# Fitting an antibody to a charged helical surface

A helical surface that mixes acids and amides with nonpolar side chains poses a chemical problem: a binder must cover the hydrocarbon while compensating polar groups for the water they lose. Here the target is a DUF2524 domain-containing protein from Bacillaceae, and the binder is an antibody Fv. All structures and binding effects come from computation, not measurement.

Target: MATRQSVENCLQQCEEVLRIASDEYTQGAKQEHYNDESYIEAQGLLQTAANEIETLVASGNLQQREQLKLMRNQIQQMQHNMIVLNR

Starting design: VH: QVQLVQSGAEVKKPGASVKVSCKASGYTFLGNDFHWVRQAPGQGLEWIGKINYGNGETHFNQKFEDRATLTVDRSTSTVYMELSSLRSEDTAVYYCAKTGVRTMKYWGQGTTVTVSS VL: DIQMTQSPSSLSASVGDRVTITCRTSGNIGRKLAWYQQKPGKAPKLLIYNRRFLQDAVPSRFSGSGSGTDYTLTISSLQPEDFATYYCQHYSRRTNTFGGGTKVEIK

This is the structural model for those sequences.
């Protein structure tokens, strides 16, 4: 069973990851440089966040699962955007 | 809620060693690194080094590499810093800090180490 | 290793003033810069990470900018609780370096 503290900490860190990834995405679109080490690091942070969400969603209560699924959608959308830009 | 609680003040003689503990509580899935930072009286912040809580990997400020040892005791959720061959200029407050997503977000209360004859 | 030059080392300002603190680096650190606030007798507090993102509960009067080798912390309207020492910091996988600090004092 996911604890309230662990879900809150996950959501908070995911927000920070999304801010970092969005910044890298925006800078990448402006500079047309997609192989930047920082860009790749941000993609790694997104994947780690996605993995943690899957861990917590499996054992969360109904309210926790809803919050985590919303965050998962945002993480997955950013992952998609960063892949498409780098294409 | 992440909390870091450090061991109490230390008074040491030159040439001795000191070992400061940092007990962690609370969970985050990112930020597995614990840092040590010191601050001499009236001076700025000086990074000593860091240790990865999970795998024990360490990195040090070159200045401290020969004298500092960082360890983890996972059974007690505690990180340790040992500084050997103490000198009077090692008198400082020693902080442990845990990484959030990118850098040092969570800080201990500090441990005063005084090195005097 | 990256060297950090923080300026000014101290400044005096009045409540309501706009305050600007500068951090210059010896090499390009990209977006991997943080700002900390420290009050006497207290541990440092993370204000800004990734050069510009405010940490939780940090007031919007704080802002960060810059890239490459030049970075700025700005307090748009100084408040009484903002009198403190501020540090910039470069972070990386292997090394971390703090600037020398900027003490902001009441005028």
């Amino acid at each position: 069973m996911a604890t309230r503290q662990s879900v809150e900490n996950c959501l908070q860190q995911c927000e920070e990851v999304l801010r970092i990834a969005s910044d890298e995405y925006t800078q990448g679109a402006k500079q047309e440089h997609y192989n930047d080490e920082s860009y790749i690091e941000a993609q790694g942070l997104l994947q780690t966040a996605a993995n943690e969400i899957e861990t917590l969603v499996a054992s969360g209560n109904l309210q926790q699962r809803e919050q985590l699924k919303l965050m998962r959608n945002q993480i997955q959308q950013m992952q998609h955007n960063m892949i498409v830009l780098n294409r | 809620q992440v909390q870091l609680v450090q061991s109490g003040a230390e008074v040491k003689k030159p040439g001795a060693s000191v070992k400061v503990s940092c007990k962690a509580s609370g969970y985050t899935f990112l930020g597995n690194d614990f840092h040590w930072v010191r601050q001499a009286p009236g001076q700025g912040l000086e990074w000593i080094g860091k240790i990865n809580y999970g795998n024990g990997e360490t990195h040090f400020n070159q200045k401290f590499e020969d004298r500092a040892t960082l360890t983890v005791d996972r059974s007690t959720s505690t990180v340790y810093m040992e500084l050997s061959s103490l000198r009077s200029e090692d008198t400082a407050v020693y902080y442990c800090a845990k990484t959030g997503v990118r850098t040092m977000k969570y800080w201990g209360q500090g441990t005063t180490v005084t090195v005097s004859s | 290793d990256i060297q950090m030059t923080q300026s000014p080392s101290s400044l005096s300002a009045s409540v309501g003033d706009r305050v600007t603190i500068t951090c210059r680096t010896s090499g390009n650190i990209g977006r991997k810069l943080a700002w900390y606030q420290q009050k006497p007798g207290k541990a440092p507090k993370l204000l800004i990470y990734n050069r510009r993102f405010l940490q939780d509960a940090v007031p919007s009067r704080f802002s960060g900018s810059g890239s490459g080798t030049d970075y700025t912390l700005t307090i748009s309207s100084l408040q009484p609780e903002d009198f403190a020492t501020y540090y910039c910091q470069h972070y990386s996988r292997r090394t971390n370096t703090f600037g020398g600090g900027t003490k902001v004092e009441i005028k």

Numbering is sequential along each chain. Binder residues are labelled heavy-chain or light-chain; all others are the target's. Each variant is compared with the reference, the best design so far. Replacements come in groups, so individual explanations are inferences.

## Variant 1

Under heavy-chain Phe29→Ile with light-chain Asn50→Thr and Arg51→Lys, interaction is predicted to be strongly disfavoured. The isoleucine misses Cys14 and Thr48, which the ring covered. Both light-chain positions release Asp23, suggesting that positive charge alone cannot preserve arginine's salt bridge.

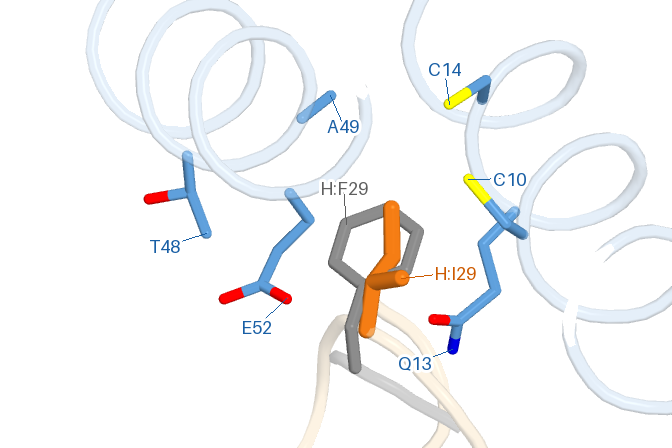
Heavy-chain Phe29→Ile beside Cys10, Gln13 and Glu52, with the old side chain gray, the new orange and target residues blue. Each close-up shows one of several predicted models, with close polar atoms joined by dashes; only those that persist from model to model count as bonds in the text.

## Variant 2

With heavy-chain Phe29→Trp and Arg102→Phe, the modelled interaction loses much strength against the reference. No reliable binding arrangement emerges. The larger indole might crowd the surface around Cys10 and Ala49, but contacts cannot confirm this.

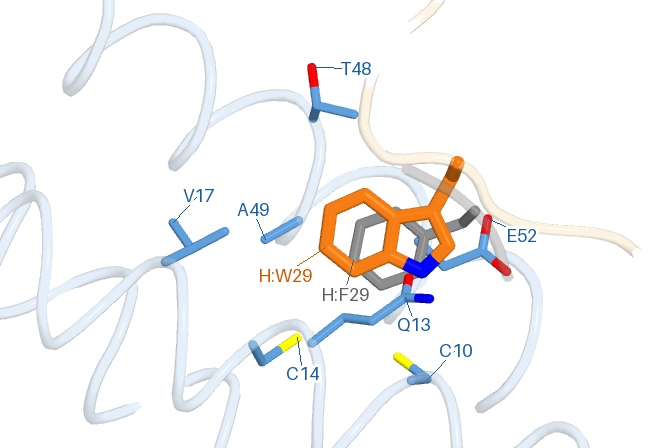
Heavy-chain Phe29→Trp near Cys10, Gln13 and Ala49.

## Variant 3

If heavy-chain Tyr27→Lys, Phe29→Ala and Arg102→Asn are applied with light-chain Gln55→Ser, predicted binding goes down. The lysine loses tyrosine's hydrogen bonds to Asn9 and Glu52, and the serine drops the bond to Glu16. The alanine and asparagine only graze the target, so contact thins at every replaced position.

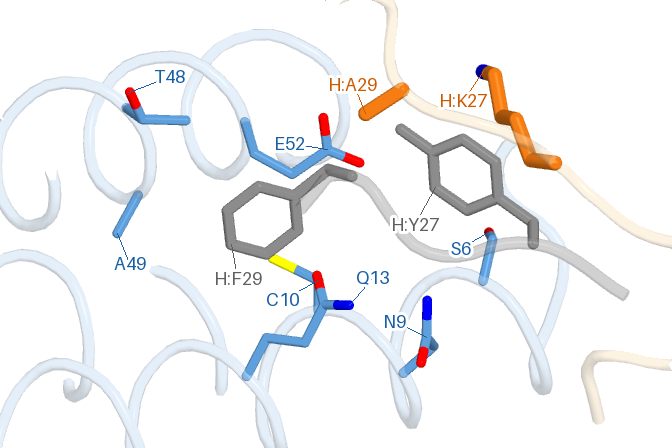
Heavy-chain Phe29→Ala and Tyr27→Lys near Asn9, Cys10 and Glu52.

## Variant 4

The computed effect of heavy-chain Leu30→Asn and Gly100→Thr with light-chain Tyr49→Arg and Arg51→Tyr is highly detrimental. The binder shifts, and both heavy-chain positions lose backbone hydrogen bonds to Gln13. The Asp23 salt bridge passes from light-chain position 51 to 49, where the new arginine sits close to Arg19 and may be repelled.

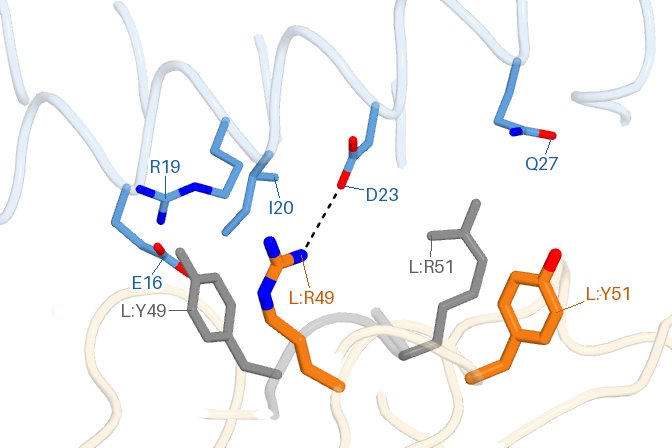
Light-chain Tyr49→Arg and Arg51→Tyr near Arg19 and Asp23.

## Variant 5

In the variant with heavy-chain Leu30→Phe and light-chain Tyr49→Arg and Leu54→Trp, the predicted interaction is weakened. The phenylalanine extends leucine's packing to Val17 and Ala49, but the tryptophan finds no partner and the arginine abandons tyrosine's packing against Glu16 and Ile20. The binder shifts, losing salt bridges to Glu16 and Glu24.

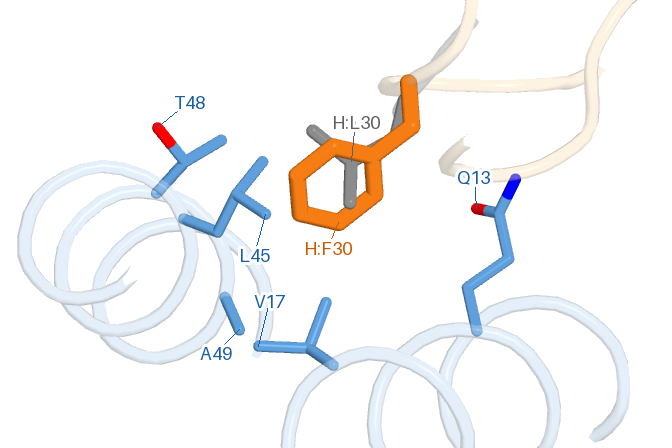
Heavy-chain Leu30→Phe among Val17, Leu45, Thr48 and Ala49.

## Variant 6

With heavy-chain Leu30→Asp and Lys105→Asn and light-chain Phe53→Asp, predicted affinity probably sinks far below the reference. The complex cannot be modelled reliably. Plausibly, carboxylates suit neither the nonpolar Leu45 patch nor the neighbourhood of Asp23, and removing the lysine sacrifices its salt bridge to Glu16.

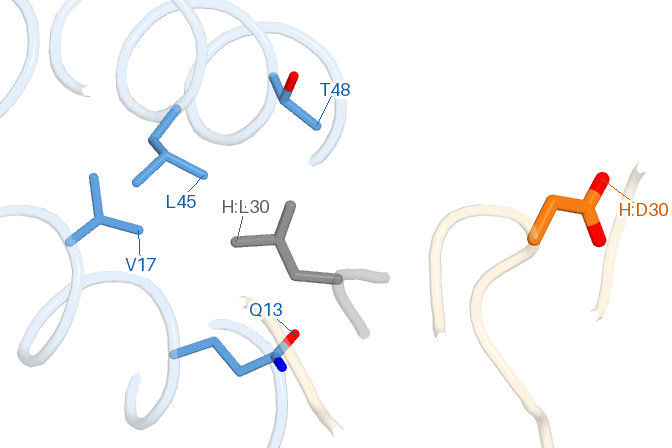
Heavy-chain Leu30→Asp laid onto the reference's pose, near Val17, Leu45 and Thr48.

## Variant 7

Under heavy-chain Thr28→Ile and Leu30→Tyr with light-chain Phe53→Tyr, interaction is expected to be strongly disfavoured. The isoleucine lets go of Gln13, and heavy-chain Tyr30 leaves Leu45 and Thr48, making a backbone hydrogen bond to Glu52 instead. Light-chain Tyr53 keeps Arg19 but loses Asp23. The added hydroxyls may be awkward to bury.

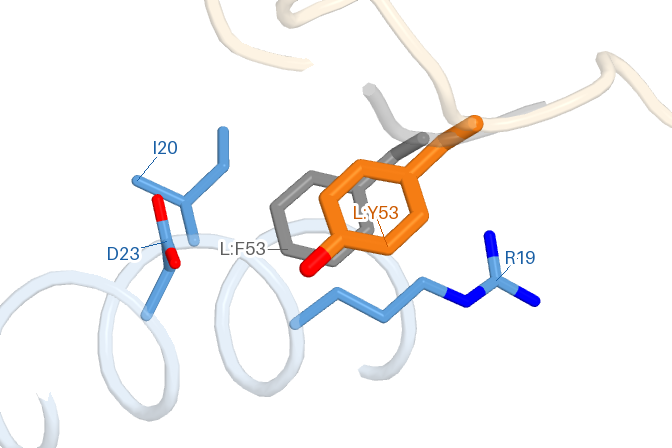
Light-chain Phe53→Tyr beside Arg19, Ile20 and Asp23.

## Variant 8

With heavy-chain Phe29→Gly and Leu30→Ile and light-chain Arg31→Met and Phe53→Met, the modelled interaction loses strength. Glycine surrenders the ring's packing, although the isoleucine takes over Ala49 and Glu52. Light-chain Met53 adds contact with Ile20, but neutral light-chain Met31 cannot replace arginine's salt bridges to Glu24 and Asp36.

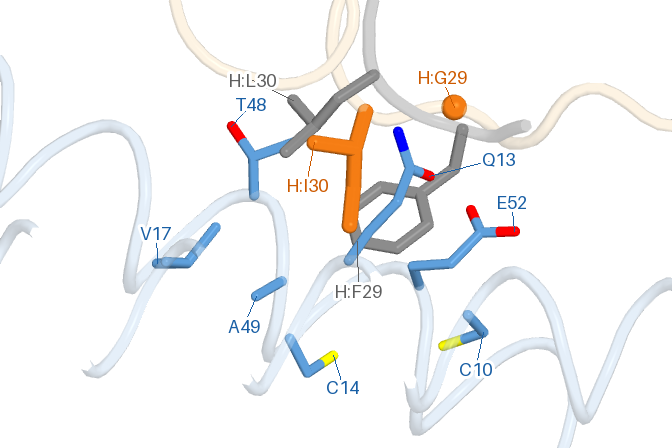
Heavy-chain Phe29→Gly and Leu30→Ile near Gln13, Ala49 and Glu52.

## Variant 9

If heavy-chain Thr28→Arg and Arg102→Asn are applied with light-chain Arg52→Tyr, computed binding goes down. The new arginine loses threonine's contact with Gln13, and the short, polar asparagine scarcely reaches Ile20. The tyrosine reduces a salt bridge with Asp23 to a hydrogen bond.

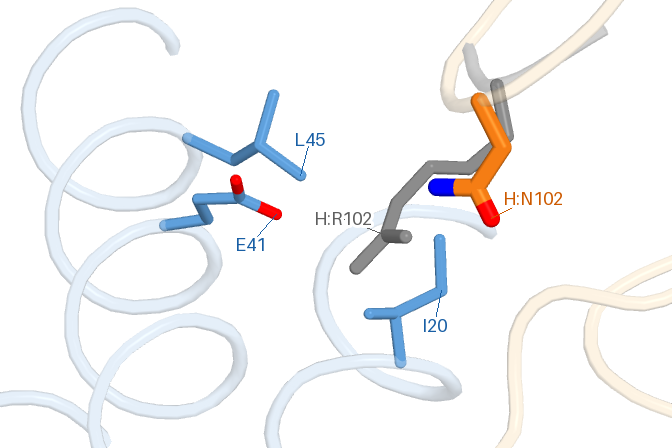
Heavy-chain Arg102→Asn near Ile20, Glu41 and Leu45.

## Variant 10

The predicted effect of heavy-chain Tyr27→Asp and Phe29→Val with light-chain Asp56→Pro is detrimental. The new aspartate loses Glu52, and valine keeps only Cys10 and Glu52 from the ring's footprint. Proline removes a negative charge near Glu16, but also a hydrogen bond to Gln12.

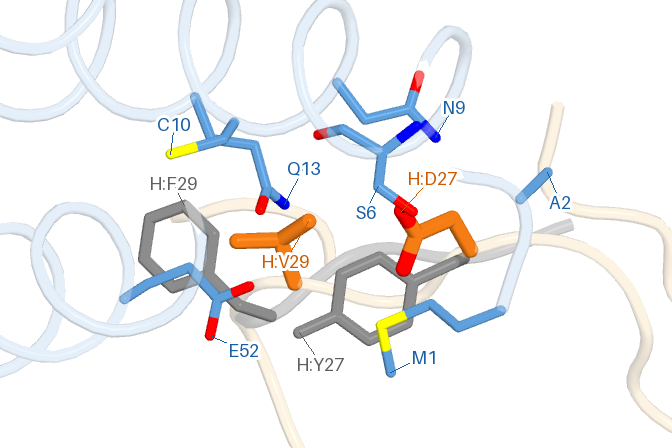
Heavy-chain Phe29→Val and Tyr27→Asp near Asn9, Cys10 and Glu52.

## Variant 11

In the variant with heavy-chain Leu30→Phe and Gly100→Asn, the predicted interaction is strengthened. Unlike in variant 5, the phenylalanine reaches Val17 and Ala49 while keeping its backbone hydrogen bond to Gln13. Where glycine offered only backbone, asparagine's amide bonds to Gln13 and Glu16. Heavy-chain Phe29 meanwhile withdraws from Thr48 and Ala49. This becomes the reference.

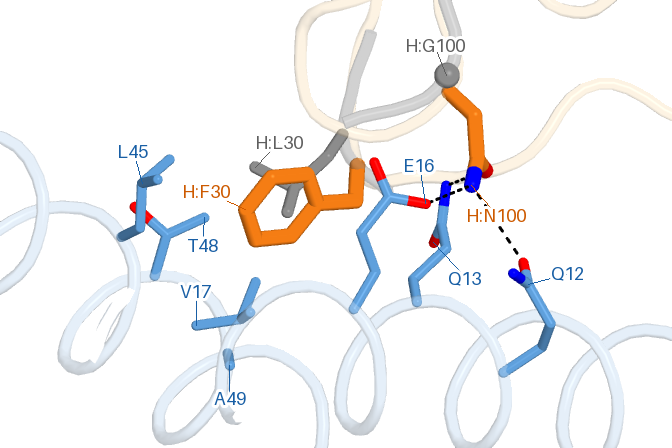
Heavy-chain Leu30→Phe and Gly100→Asn near Gln13, Glu16, Val17 and Ala49.

## Variant 12

With heavy-chain Asn100→Asp and light-chain Arg31→Ser and Asp56→Asn, modelled affinity probably sinks below the new reference. The aspartate keeps Gln13 but confronts Glu16 with like charge instead of a hydrogen-bond donor. Serine trades the Glu24 salt bridge for a hydrogen bond, while light-chain position 56 remains peripheral.

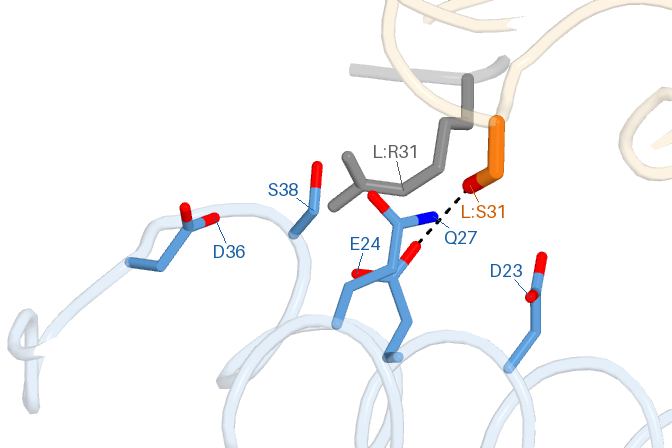
Light-chain Arg31→Ser near Glu24, Gln27 and Asp36.

## Variant 13

Under heavy-chain Phe30→Ile and Arg102→Leu with light-chain Lys32→Arg, interaction is predicted to be favoured. Isoleucine preserves most of the ring's contacts. Leucine forfeits a salt bridge to Glu41 but lays hydrocarbon across Ile20 and Leu45. The new arginine keeps lysine's bridge to Glu41, and its broad guanidinium also engages Glu24 and the Ser38 backbone. This becomes the reference.

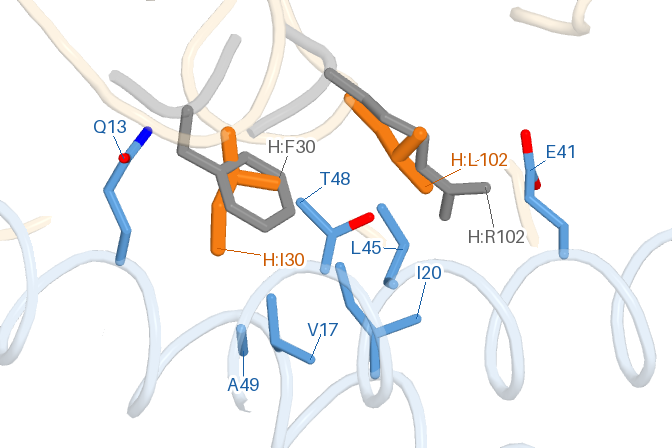
Heavy-chain Phe30→Ile and Arg102→Leu near Val17, Ile20, Glu41 and Leu45.

## Variant 14

With heavy-chain Asn100→Leu and light-chain Arg31→Lys and Tyr49→Trp, the computed interaction loses much strength. Leucine covers Gln13 and Glu16 but cannot hydrogen-bond through its side chain. Lysine retains Glu24 without arginine's links to Gln27, Asp36 and Ser38. Tryptophan gains Ile20 but drops the hydrogen bond to Arg19, and the binder shifts.

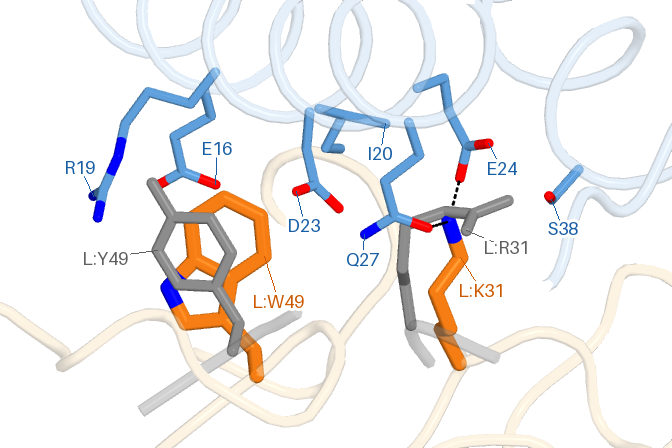
Light-chain Arg31→Lys and Tyr49→Trp near Arg19, Ile20 and Glu24.

## Variant 15

If heavy-chain Gly26→Ala and Phe29→Asn are applied with light-chain Ile29→Val and Arg93→Ser, predicted binding goes up. Asparagine exchanges the ring's packing around Cys10 and Leu56 for a hydrogen bond to Glu52, while heavy-chain Thr28 gains one to Gln13. Earlier replacements at heavy-chain position 29 lacked an amide and had different neighbours; either difference may matter. The alanine and valine make no lasting contact and the serine only brushes Glu37 and Glu41, so contacts say little about their contribution. These replacements are kept.

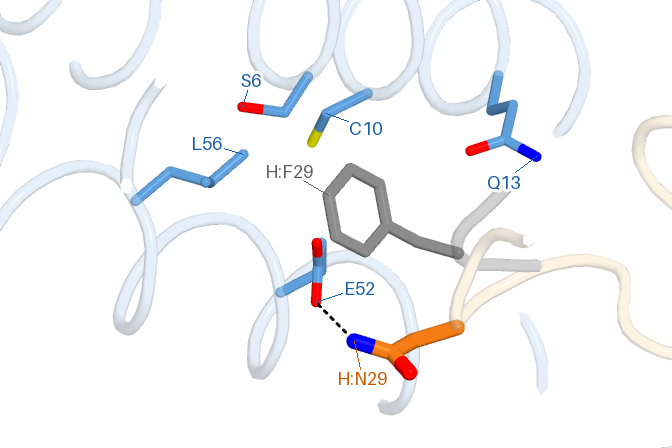
Heavy-chain Phe29→Asn near Cys10, Gln13 and Glu52.

## What the predictions favour

Variant 15, which inherits the changes of variants 11 and 13, is the best design overall. It is predicted to bind far better than the start, with a confidently modelled interface.

Final design: VH: QVQLVQSGAEVKKPGASVKVSCKASAYTNIGNDFHWVRQAPGQGLEWIGKINYGNGETHFNQKFEDRATLTVDRSTSTVYMELSSLRSEDTAVYYCAKTNVLTMKYWGQGTTVTVSS VL: DIQMTQSPSSLSASVGDRVTITCRTSGNVGRRLAWYQQKPGKAPKLLIYNRRFLQDAVPSRFSGSGSGTDYTLTISSLQPEDFATYYCQHYSSRTNTFGGGTKVEIK

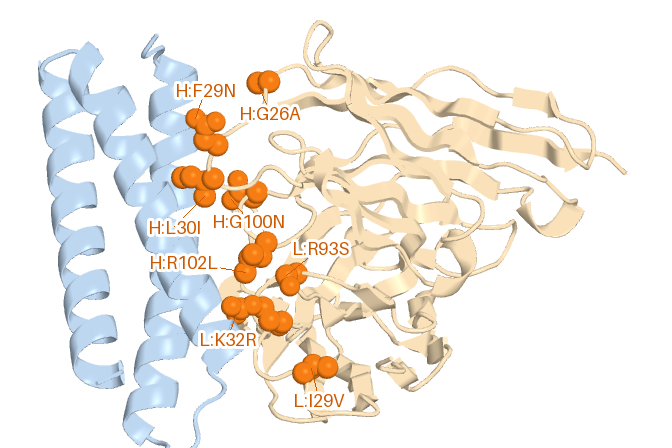
The final complex, with the target pale blue, the binder pale orange and side chains that differ from the start as orange spheres.

The predictions favour aliphatic side chains at heavy-chain positions 30, 101 and 102, covering Val17, Ile20, Leu45 and Ala49. Beside them, small polar groups suit the target: heavy-chain Thr28 for Gln13, Asn29 for Glu52, and Asn100 for Gln12 and Glu16.

Light-chain arginines at 31 and 32 serve Glu24 and Glu41, while those at 51 and 52 join light-chain Asn50 around Asp23. Light-chain Tyr49 and Phe53 meet Arg19.

The less favoured variants, though none isolates a single replacement, suggest avoiding like charges beside Glu16 or Arg19, polar side chains at heavy-chain positions 30 and 102, and any substitute for arginine at light-chain positions 31, 51 and 52, including lysine where it was tried.